The target is a transcriptional regulator of the Lrp/AsnC family, possibly a single domain of the full protein, and the binder is an antibody Fv.

Target sequence: MDKPMQKYLVLIKTRPGRGGEFWEDFQKIPDQPMNGVSIESSWSLYGYWDFLLLFQADSNENSLHFIGEVLRKVRGIAKTSTSPMTALKKFGKM

Starting Fv: VH: EVQLQQSGAEVVRSGASVKLSCTASGFTSNDIIFHWVKQRPEKGLEWIGWIDNEGETSYVPKFQGKATMTADTSSNTAYLQLSSLTSEDTAVYYCNALSFDETKLYNYWGQGTLVTVSA VL: DIVMTQSQKFMSTSVGDRVSITCKASQNILNFVAWYQQKPGQSPKLMIYSASNRYTGVPDRFTGSGSGTDFTLTISNMQSEDLADYFCQQYFDEPLTFGAGTKLELK

Folding the sequences together gives this model.
């Protein structure tokens, strides 16, 4: 597919005591959970937010579908914050 | 100013029930989660469970049947009812309110309520 | 249940010392650890959450570190008002569980 993909950052706050069940369920999500969406990476965070998810979607509509139909069905989520991203400088060797 | 005010000390007979309250004031968010924690001397801190502003609850299994949590969202008051009291229930009971802003965690504790169970 | 083990029940220290309190989880809990301070007759007070993030108003002499199973609360330049019980607590899985505590005392 030669269609450009938009990158998105999702910050995830889990309810106290539900971080483990979130992580268990999230690990079961495939790398391409739906047409036009691809999960790039996930991270455990230090601070207010508990997890970070990077994904790509071929449209804002598909990004919202992924959030609403896939991510929001994962147990233990209290809040999410989604931001589209624009690439800047890439540091290091590629 | 954020405050959690708990109800006063209780002396109750074995086998009876007691209902404790915890009222939150000064929070800027409607999303308050109340946790209940039991503390006995030399036994440490024991988490009982939580109740949120939608009435959803979770209990530690050993407290299921012993403890019942309810809440009144109009007054930001959480309640902990303890039933079939025994000497093992003599403790200080704390409420702990958590509220999640877009950018900040709010974590406040009540002053504790001493429950004494007599024979 | 996830067991949080604080191997030292109390520690003797002096004002100005650097004090490290350890806590070990019975399984990987990522960074889902909080540290609480409790003084006699008072309720617990949140000091650190997410293993290393200081709660609002906590002095920067308190630092948290670790991930996975091994966690540390460090107090640099210990002050007399820091004499208290310190509890670690995991919030990775229910039931939420506390360590047994470490009491700081003056030498």
């Amino acid at each position: 597919m030669d269609k450009p993909m938009q990158k998105y950052l999702v910050l995830i706050k889990t309810r106290p005591g539900r971080g483990g069940e979130f992580w268990e369920d999230f690990q079961k999500i495939p790398d391409q959970p739906m047409n036009g969406v691809s999960i790039e990476s996930s991270w455990s965070l230090y601070g207010y937010w508990d997890f970070l998810l990077l994904f790509q979607a071929d449209s804002n509509e598909n990004s919202l579908h992924f959030i609403g139909e896939v991510l929001r069905k994962v147990r233990g989520i209290a809040k999410t914050s989604t931001s589209p991203m624009t690439a800047l400088k890439k540091f290091g060797k590629m | 100013e954020v405050q959690l005010q708990q109800s006063g000390a209780e002396v109750v007979r074995s086998g009876a029930s007691v209902k404790l309250s915890c009222t939150a004031s000064g929070f800027t968010s409607n999303d308050i989660i109340f946790h209940w924690v039991k503390q006995r001397p030399e036994k440490g801190l024991e988490w009982i469970g939580w109740i949120d502003n939608e009435g959803e609850t979770s209990y530690v299994p050993k407290f299921q049947g012993k403890a019942t949590m309810t809440a009144d969202t109009s007054s930001n008051t959480a309640y902990l009812q303890l039933s079939s009291l025994t000497s093992e229930d003599t403790a200080v009971y704390y409420c702990n309110a958590l509220s999640f802003d877009e950018t900040k965690l709010y974590n406040y504790w009540g002053q504790g309520t001493l429950v004494t169970v007599s024979a | 249940d996830i067991v949080m083990t604080q191997s030292q029940k109390f520690m003797s220290t002096s004002v100005g010392d650097r004090v490290s309190i350890t806590c070990k989880a019975s399984q990987n809990i990522l960074n889902f650890v909080a540290w609480y301070q409790q003084k006699p007759g008072q309720s617990p007070k949140l000091m650190i959450y997410s293993a290393s993030n200081r709660y609002t108003g906590v002095p920067d002499r308190f630092t948290g570190s670790g991930s996975g199973t091994d966690f540390t609360l460090t107090i640099s330049n210990m002050q007399s008002e820091d004499l208290a019980d310190y509890f670690c607590q995991q919030y990775f899985d229910e039931p939420l569980t506390f360590g047994a505590g470490t009491k700081l005392e003056l030498k």

The site centres on two target loops, R15 to R18 and G47 to W49. Around them lie the helical residues G19, G20, E21 and W23, and strand residues including K13, L45, Y46, F51 and K79. Antibody residues carry H: or L: for the heavy or light chain and are numbered sequentially along each chain, not by an antibody scheme; target residues have no prefix.

Every structure and every verdict on binding here comes from computation, not from measurement. Each variant is built on, and compared with, the baseline, meaning the best design so far.

The first variant carries L:L30M, at a CDR-L1 leucine that rests against F51. The modelled interaction is essentially unchanged, and the edit is not kept. Methionine makes the same contact, so one flexible hydrophobic side chain appears to stand in for the other.

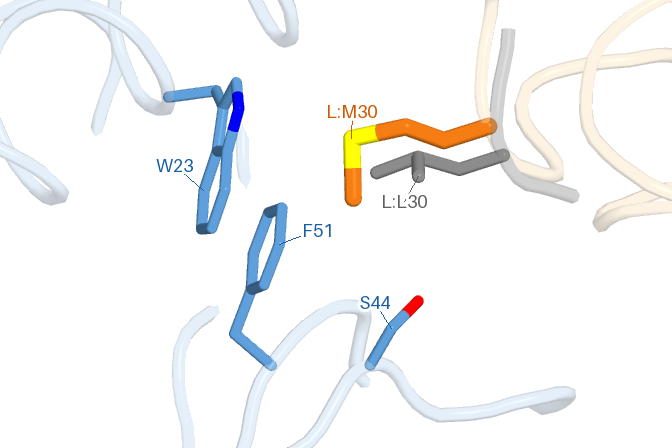
L:L30M beside W23, S44 and F51, with the old side chain in gray, the new one in orange and target residues in blue. Throughout, dashed lines are the polar contacts of just the one model drawn; some don't hold up in repeat predictions, and the text doesn't count them.

The next variant pairs H:E102S, at a CDR-H3 glutamate that grazes Y48 and K79, with L:L30V, at the leucine on F51. The modelled interaction gets weaker, and no reliable pose emerges. Valine may be too short to reach F51, or serine may give up an attraction to K79, but the two effects cannot be separated.

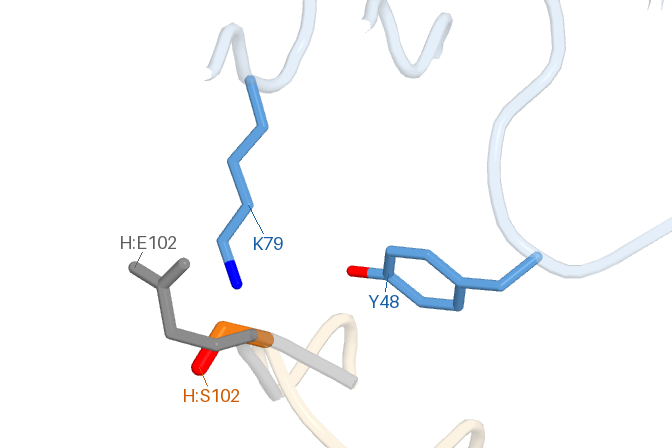
H:E102S with target residues Y48 and K79.

H:K104T replaces a lysine that only brushes Y48, while L:L96F replaces a leucine in marginal contact with P16 and G17. Together they leave the modelled interaction much weaker, with the Fv's placement uncertain. A rigid ring might crowd the P16 loop, although such faint original contacts explain little.

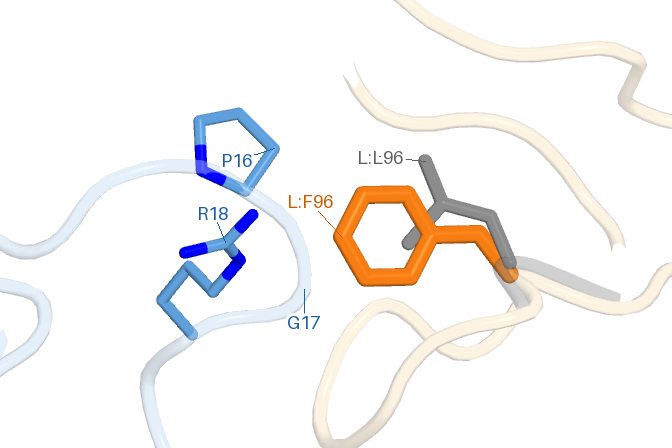
L:L96F near P16, G17 and R18, with the variant laid onto the earlier design's pose.

In CDR-H2, H:D52 forms a salt bridge with R15. The variant H:D52N removes its charge, and L:L30F puts a ring in place of the leucine on F51. The modelled interaction holds level, so the baseline stays. The asparagine has no lasting contact, the phenylalanine lies against W23, and L:S52 meets Y46. H:W50 leaves R15, H:F100 loses its backbone hydrogen bond to K79, and L:E94 stops packing on R18. Either these contacts matter little or the gains offset them.

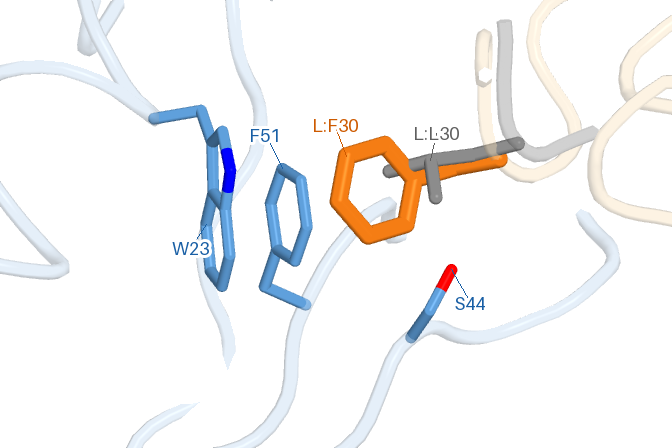
L:L30F with W23, S44 and F51.

H:S58Q lengthens a serine at the fringe of R18. It comes with L:Y91L, at a CDR-L3 tyrosine that packs against P16 and makes a backbone hydrogen bond with G17. The modelled interaction weakens sharply and the pose becomes unreliable. The tyrosine ring may help shape CDR-L3 for that bond, though the glutamine could also be responsible.

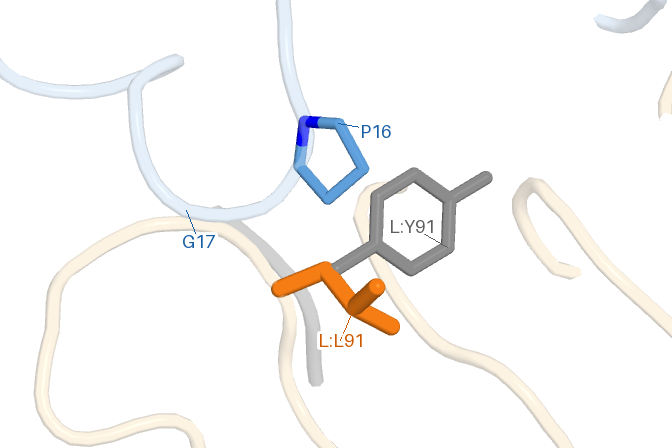
L:Y91L beside P16 and G17.

Two aromatic residues change next. H:W50F shrinks the tryptophan lying against R15, and L:F92M replaces a phenylalanine that packs on G19 and G20 and hydrogen bonds to their backbone. There is no appreciable change in the modelled interaction, and neither edit is retained. H:F50 packs on R18 instead, while L:M92 keeps both backbone bonds and the G19 packing. L:D93 gains a bond to the G20 backbone, and H:F100 loses its bond to K79. Position L:92 probably contributes largely through its main chain.

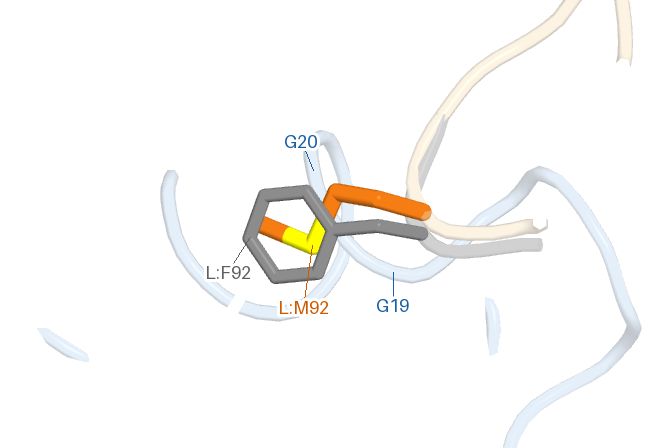
L:F92M against G19 and G20.

The single edit H:D101G removes a CDR-H3 side chain that scarcely reaches K79. The modelled interaction gets stronger, and this variant becomes the baseline. The glycine backbone hydrogen bonds to both Y48 and K79, while H:F100 gives up its own bond to K79 and H:W50 comes off R15. Glycine can adopt backbone angles that other residues find costly, which likely lets the loop settle closer to the target.

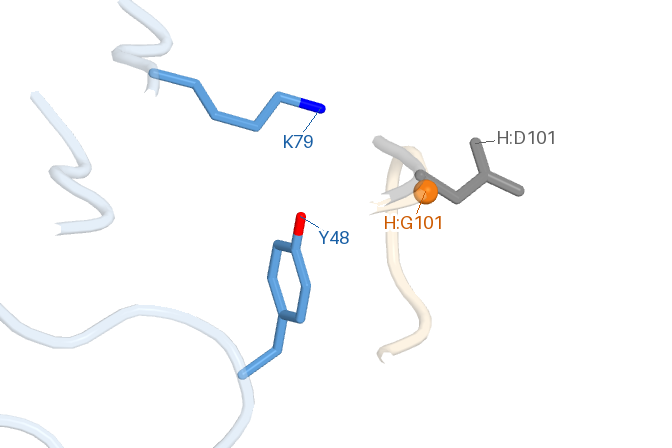
H:D101G with Y48 and K79.

Two positions along, H:T103S takes a methyl group from a threonine at the edge of Y48. The modelled interaction stays much as it was, and threonine remains. Serine does pack against Y48, but evidently an added contact need not bring an advantage.

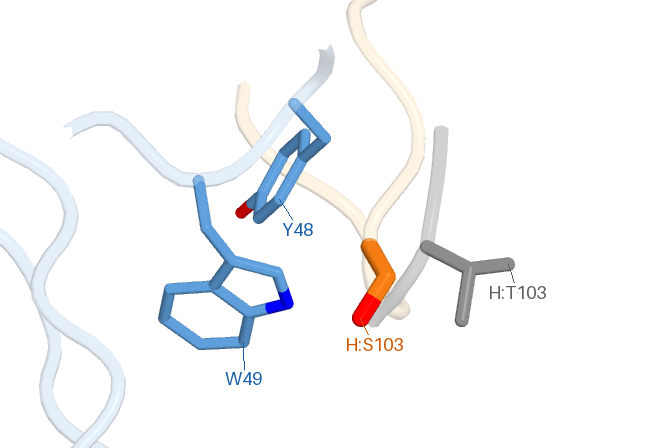
H:T103S near Y48 and W49.

H:F100L alters a phenylalanine that now rests on K13, Y48 and A78. With it comes L:L30M, at a leucine that in this baseline touches both W23 and F51. The result is a stronger modelled interaction, and both edits are carried forward. H:L100 packs only on K13, L:M30 retains both aromatic partners, H:W50 returns to R15, and L:L96 loses its packing on P16. Since L:L30M alone was neutral earlier, a better fit of the smaller leucine is plausible, but this baseline differs and the credit remains uncertain.

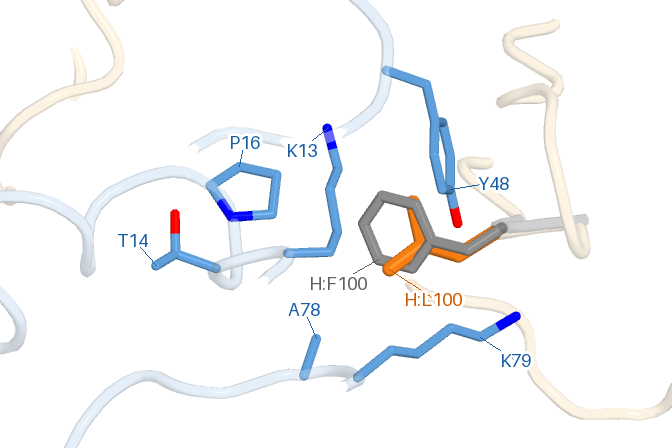
H:F100L among K13, P16, Y48, A78 and K79.

H:T103S, at the threonine skirting Y48, is now combined with L:E94V. That CDR-L3 glutamate packs on G17 and R18, forms a salt bridge with R18 and makes a backbone bond with G17. This time the modelled interaction gets weaker. Valine keeps the G17 contacts but loses R18, L:A51 leaves Y46, and the serine hardly touches Y48. The earlier neutrality of H:T103S points toward valine, whose short, branched side chain may suit this position poorly.

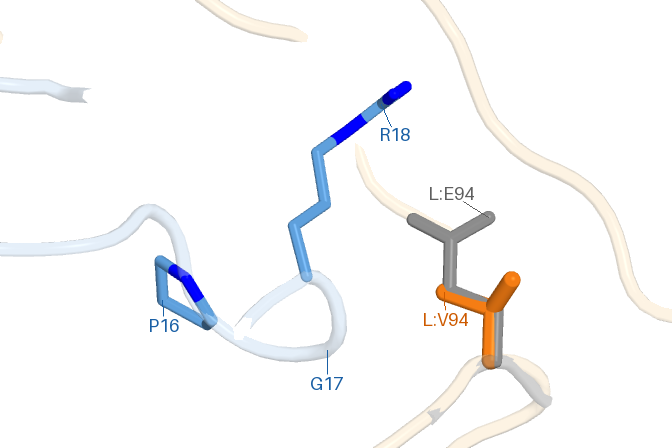
L:E94V with P16, G17 and R18.

H:T103Y places a large ring at the same peripheral threonine. Its partner, L:S50D, changes a CDR-L2 serine that sits against G47 and hydrogen bonds to its backbone. A much weaker modelled interaction follows, without a dependable pose. Aspartate cannot donate a hydrogen bond as serine does, and it would bring negative charge near the target's D50. The tyrosine's bulk could also interfere.

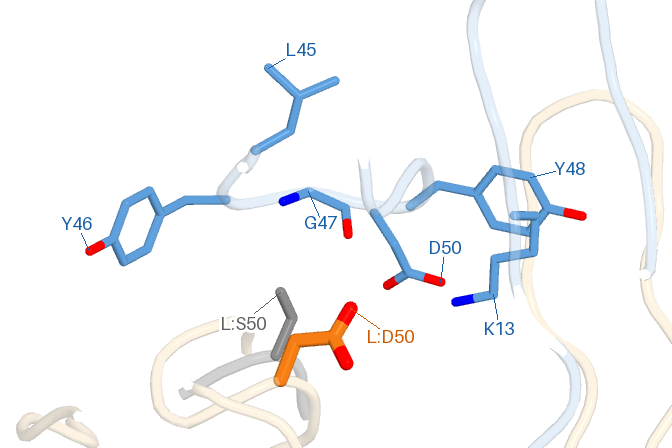
L:S50D with Y46, G47, Y48 and the target's D50.

H:S58M changes the serine near R18, and L:Y91I changes the tyrosine that contacts P16 and G17. The modelled interaction is far weaker. Methionine finds no stable partner, and isoleucine keeps the G17 backbone bond without packing on P16. H:W50 and H:D52 both lose R15, and L:S50 no longer packs on G47. Such scattered losses suggest that the tyrosine helps seat the whole Fv, although both variants replacing it also alter H:S58.

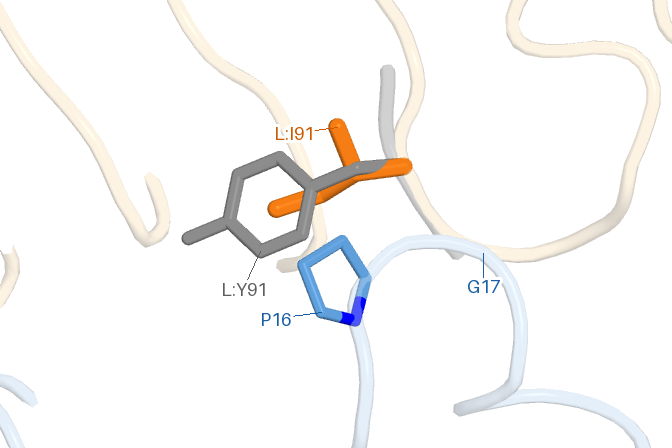
L:Y91I beside P16 and G17.

H:L98E puts a charge in place of a CDR-H3 leucine packed against P16. Alongside it, L:N31A trims an asparagine that lies on Y46 and hydrogen bonds to the L45 backbone. The modelled interaction strengthens, and both edits enter the baseline. Alanine still packs on Y46, but the L45 bond is gone, the glutamate only grazes P16, and L:Y91 stops packing on that proline. The contacts do not explain the gain. They do suggest that any need for L:Y91 goes beyond touching P16.

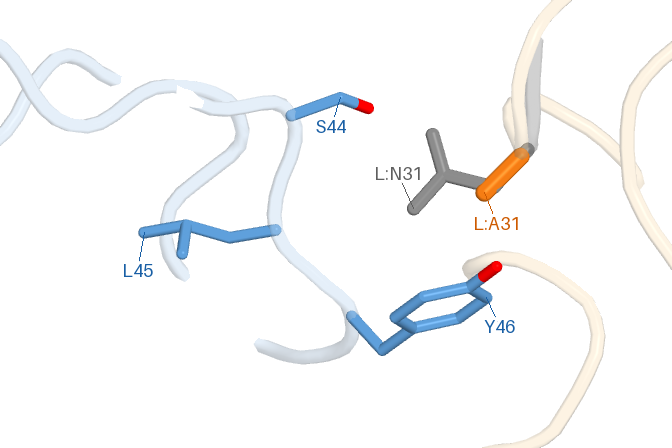
L:N31A with S44, L45 and Y46.

The next pair is H:I33Q, at a CDR-H1 isoleucine just within reach of R15, and L:M30R, at the methionine on W23 and F51. Here the modelled interaction gets weaker. Arginine only brushes W23 and S44, and glutamine only brushes R15 and P16. The R15 salt bridge passes from H:D52 to H:D31, H:E102 gains a backbone bond to K79, and L:Y91 regains P16. These gains may not repay the loss of hydrophobic packing on the aromatic patch.

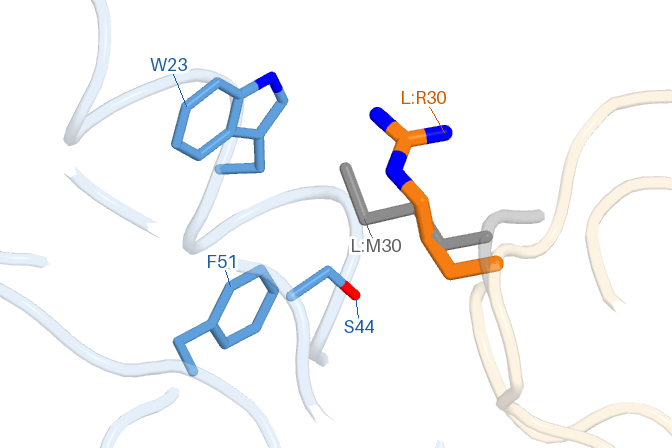
L:M30R near W23, S44 and F51.

L:N53T changes a CDR-L2 asparagine resting on G47, and L:E94L replaces the glutamate that contacts G17 and pairs with R18. With these the modelled interaction grows stronger, and both are kept. Threonine hydrogen bonds to the G47 backbone, while leucine preserves the packing and backbone bond at G17. H:E56 takes over the R18 salt bridge, and H:I33 packs on P16. Valine at L:94 lost R18 too, so the different outcome may reflect leucine's shape, the threonine's new bond or these shifts in the heavy chain.

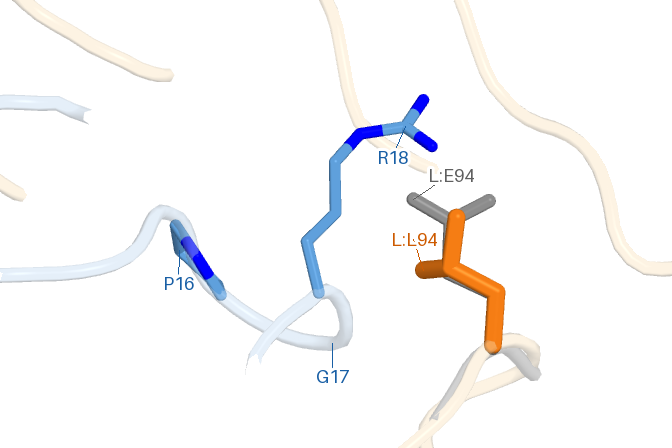
L:E94L with P16, G17 and R18.

H:E56Y replaces the glutamate now paired with R18, and L:D93N neutralizes an aspartate loosely adjoining G17, G20 and E21. The modelled interaction is about the same, leaving the baseline in place. Tyrosine makes no steady contact, and asparagine stays as peripheral as the aspartate. The R18 salt bridge seems dispensable, unless removing a negative charge near E21 compensates for it.

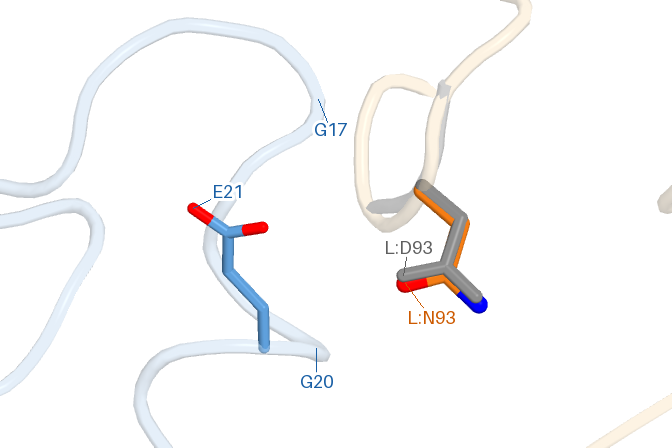
L:D93N near G17, G20 and E21.

L:M30Y changes the methionine on W23 and F51, while L:F32S removes a ring that packs against G19, D50 and F51. The modelled interaction becomes far weaker. Tyrosine lies against S44 instead, and serine makes no lasting contact. Both residues have let go of F51, so the likely cause is the loss of this hydrophobic cluster, with each edit's share unknown.

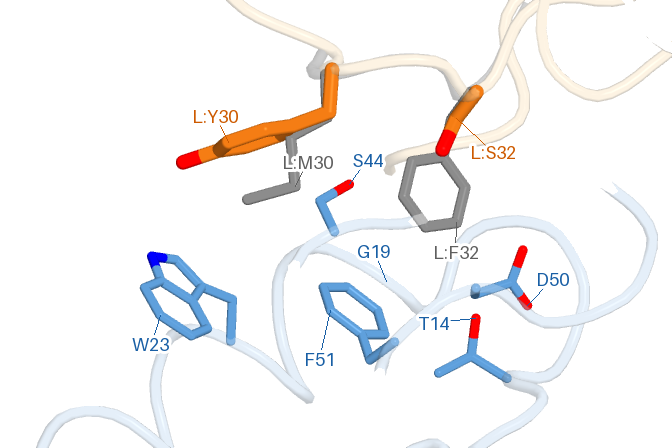
L:M30Y and L:F32S with G19, W23, S44, D50 and F51.

The best design overall is the baseline established by L:N53T and L:E94L, which also carries H:L98E, H:F100L, H:D101G, L:L30M and L:N31A. Its modelled interaction is far stronger than that of the starting Fv, and its interface is predicted with confidence.

Final Fv: VH: EVQLQQSGAEVVRSGASVKLSCTASGFTSNDIIFHWVKQRPEKGLEWIGWIDNEGETSYVPKFQGKATMTADTSSNTAYLQLSSLTSEDTAVYYCNAESLGETKLYNYWGQGTLVTVSA VL: DIVMTQSQKFMSTSVGDRVSITCKASQNIMAFVAWYQQKPGQSPKLMIYSASTRYTGVPDRFTGSGSGTDFTLTISNMQSEDLADYFCQQYFDLPLTFGAGTKLELK

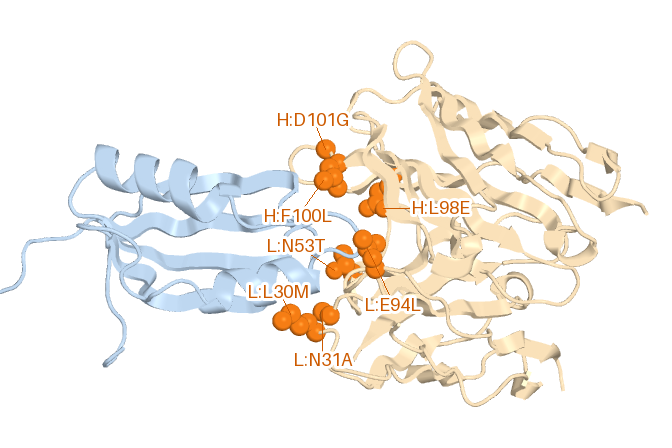
The final complex, with the target in pale blue, the binder in pale orange and side chains that differ from the start as orange spheres.

Against this target, the predictions favor close backbone contact supported by hydrophobic packing. CDR-L3 bonds to the main chain at G17, G19 and G20 through L:91, L:92 and L:94. Tyrosine is the safest choice at L:91, phenylalanine or methionine serves at L:92, and leucine serves at L:94. At the other target loop, the small hydroxyl residues L:S50 and L:T53 bond to the G47 backbone, and alanine at L:31 suffices against Y46. Glycine at H:101, the only gain traced to a single edit, bonds to Y48 and K79 beside a leucine at H:100. The W23 and F51 patch suits methionine or leucine at L:30, with phenylalanine at L:32.

Individual salt bridges to R15 and R18 appear negotiable. The predictions argue against valine, arginine or tyrosine at L:30, serine at L:32, aspartate at L:50, aliphatic residues at L:91, valine at L:94 and phenylalanine at L:96, although each of these warnings rests on paired edits.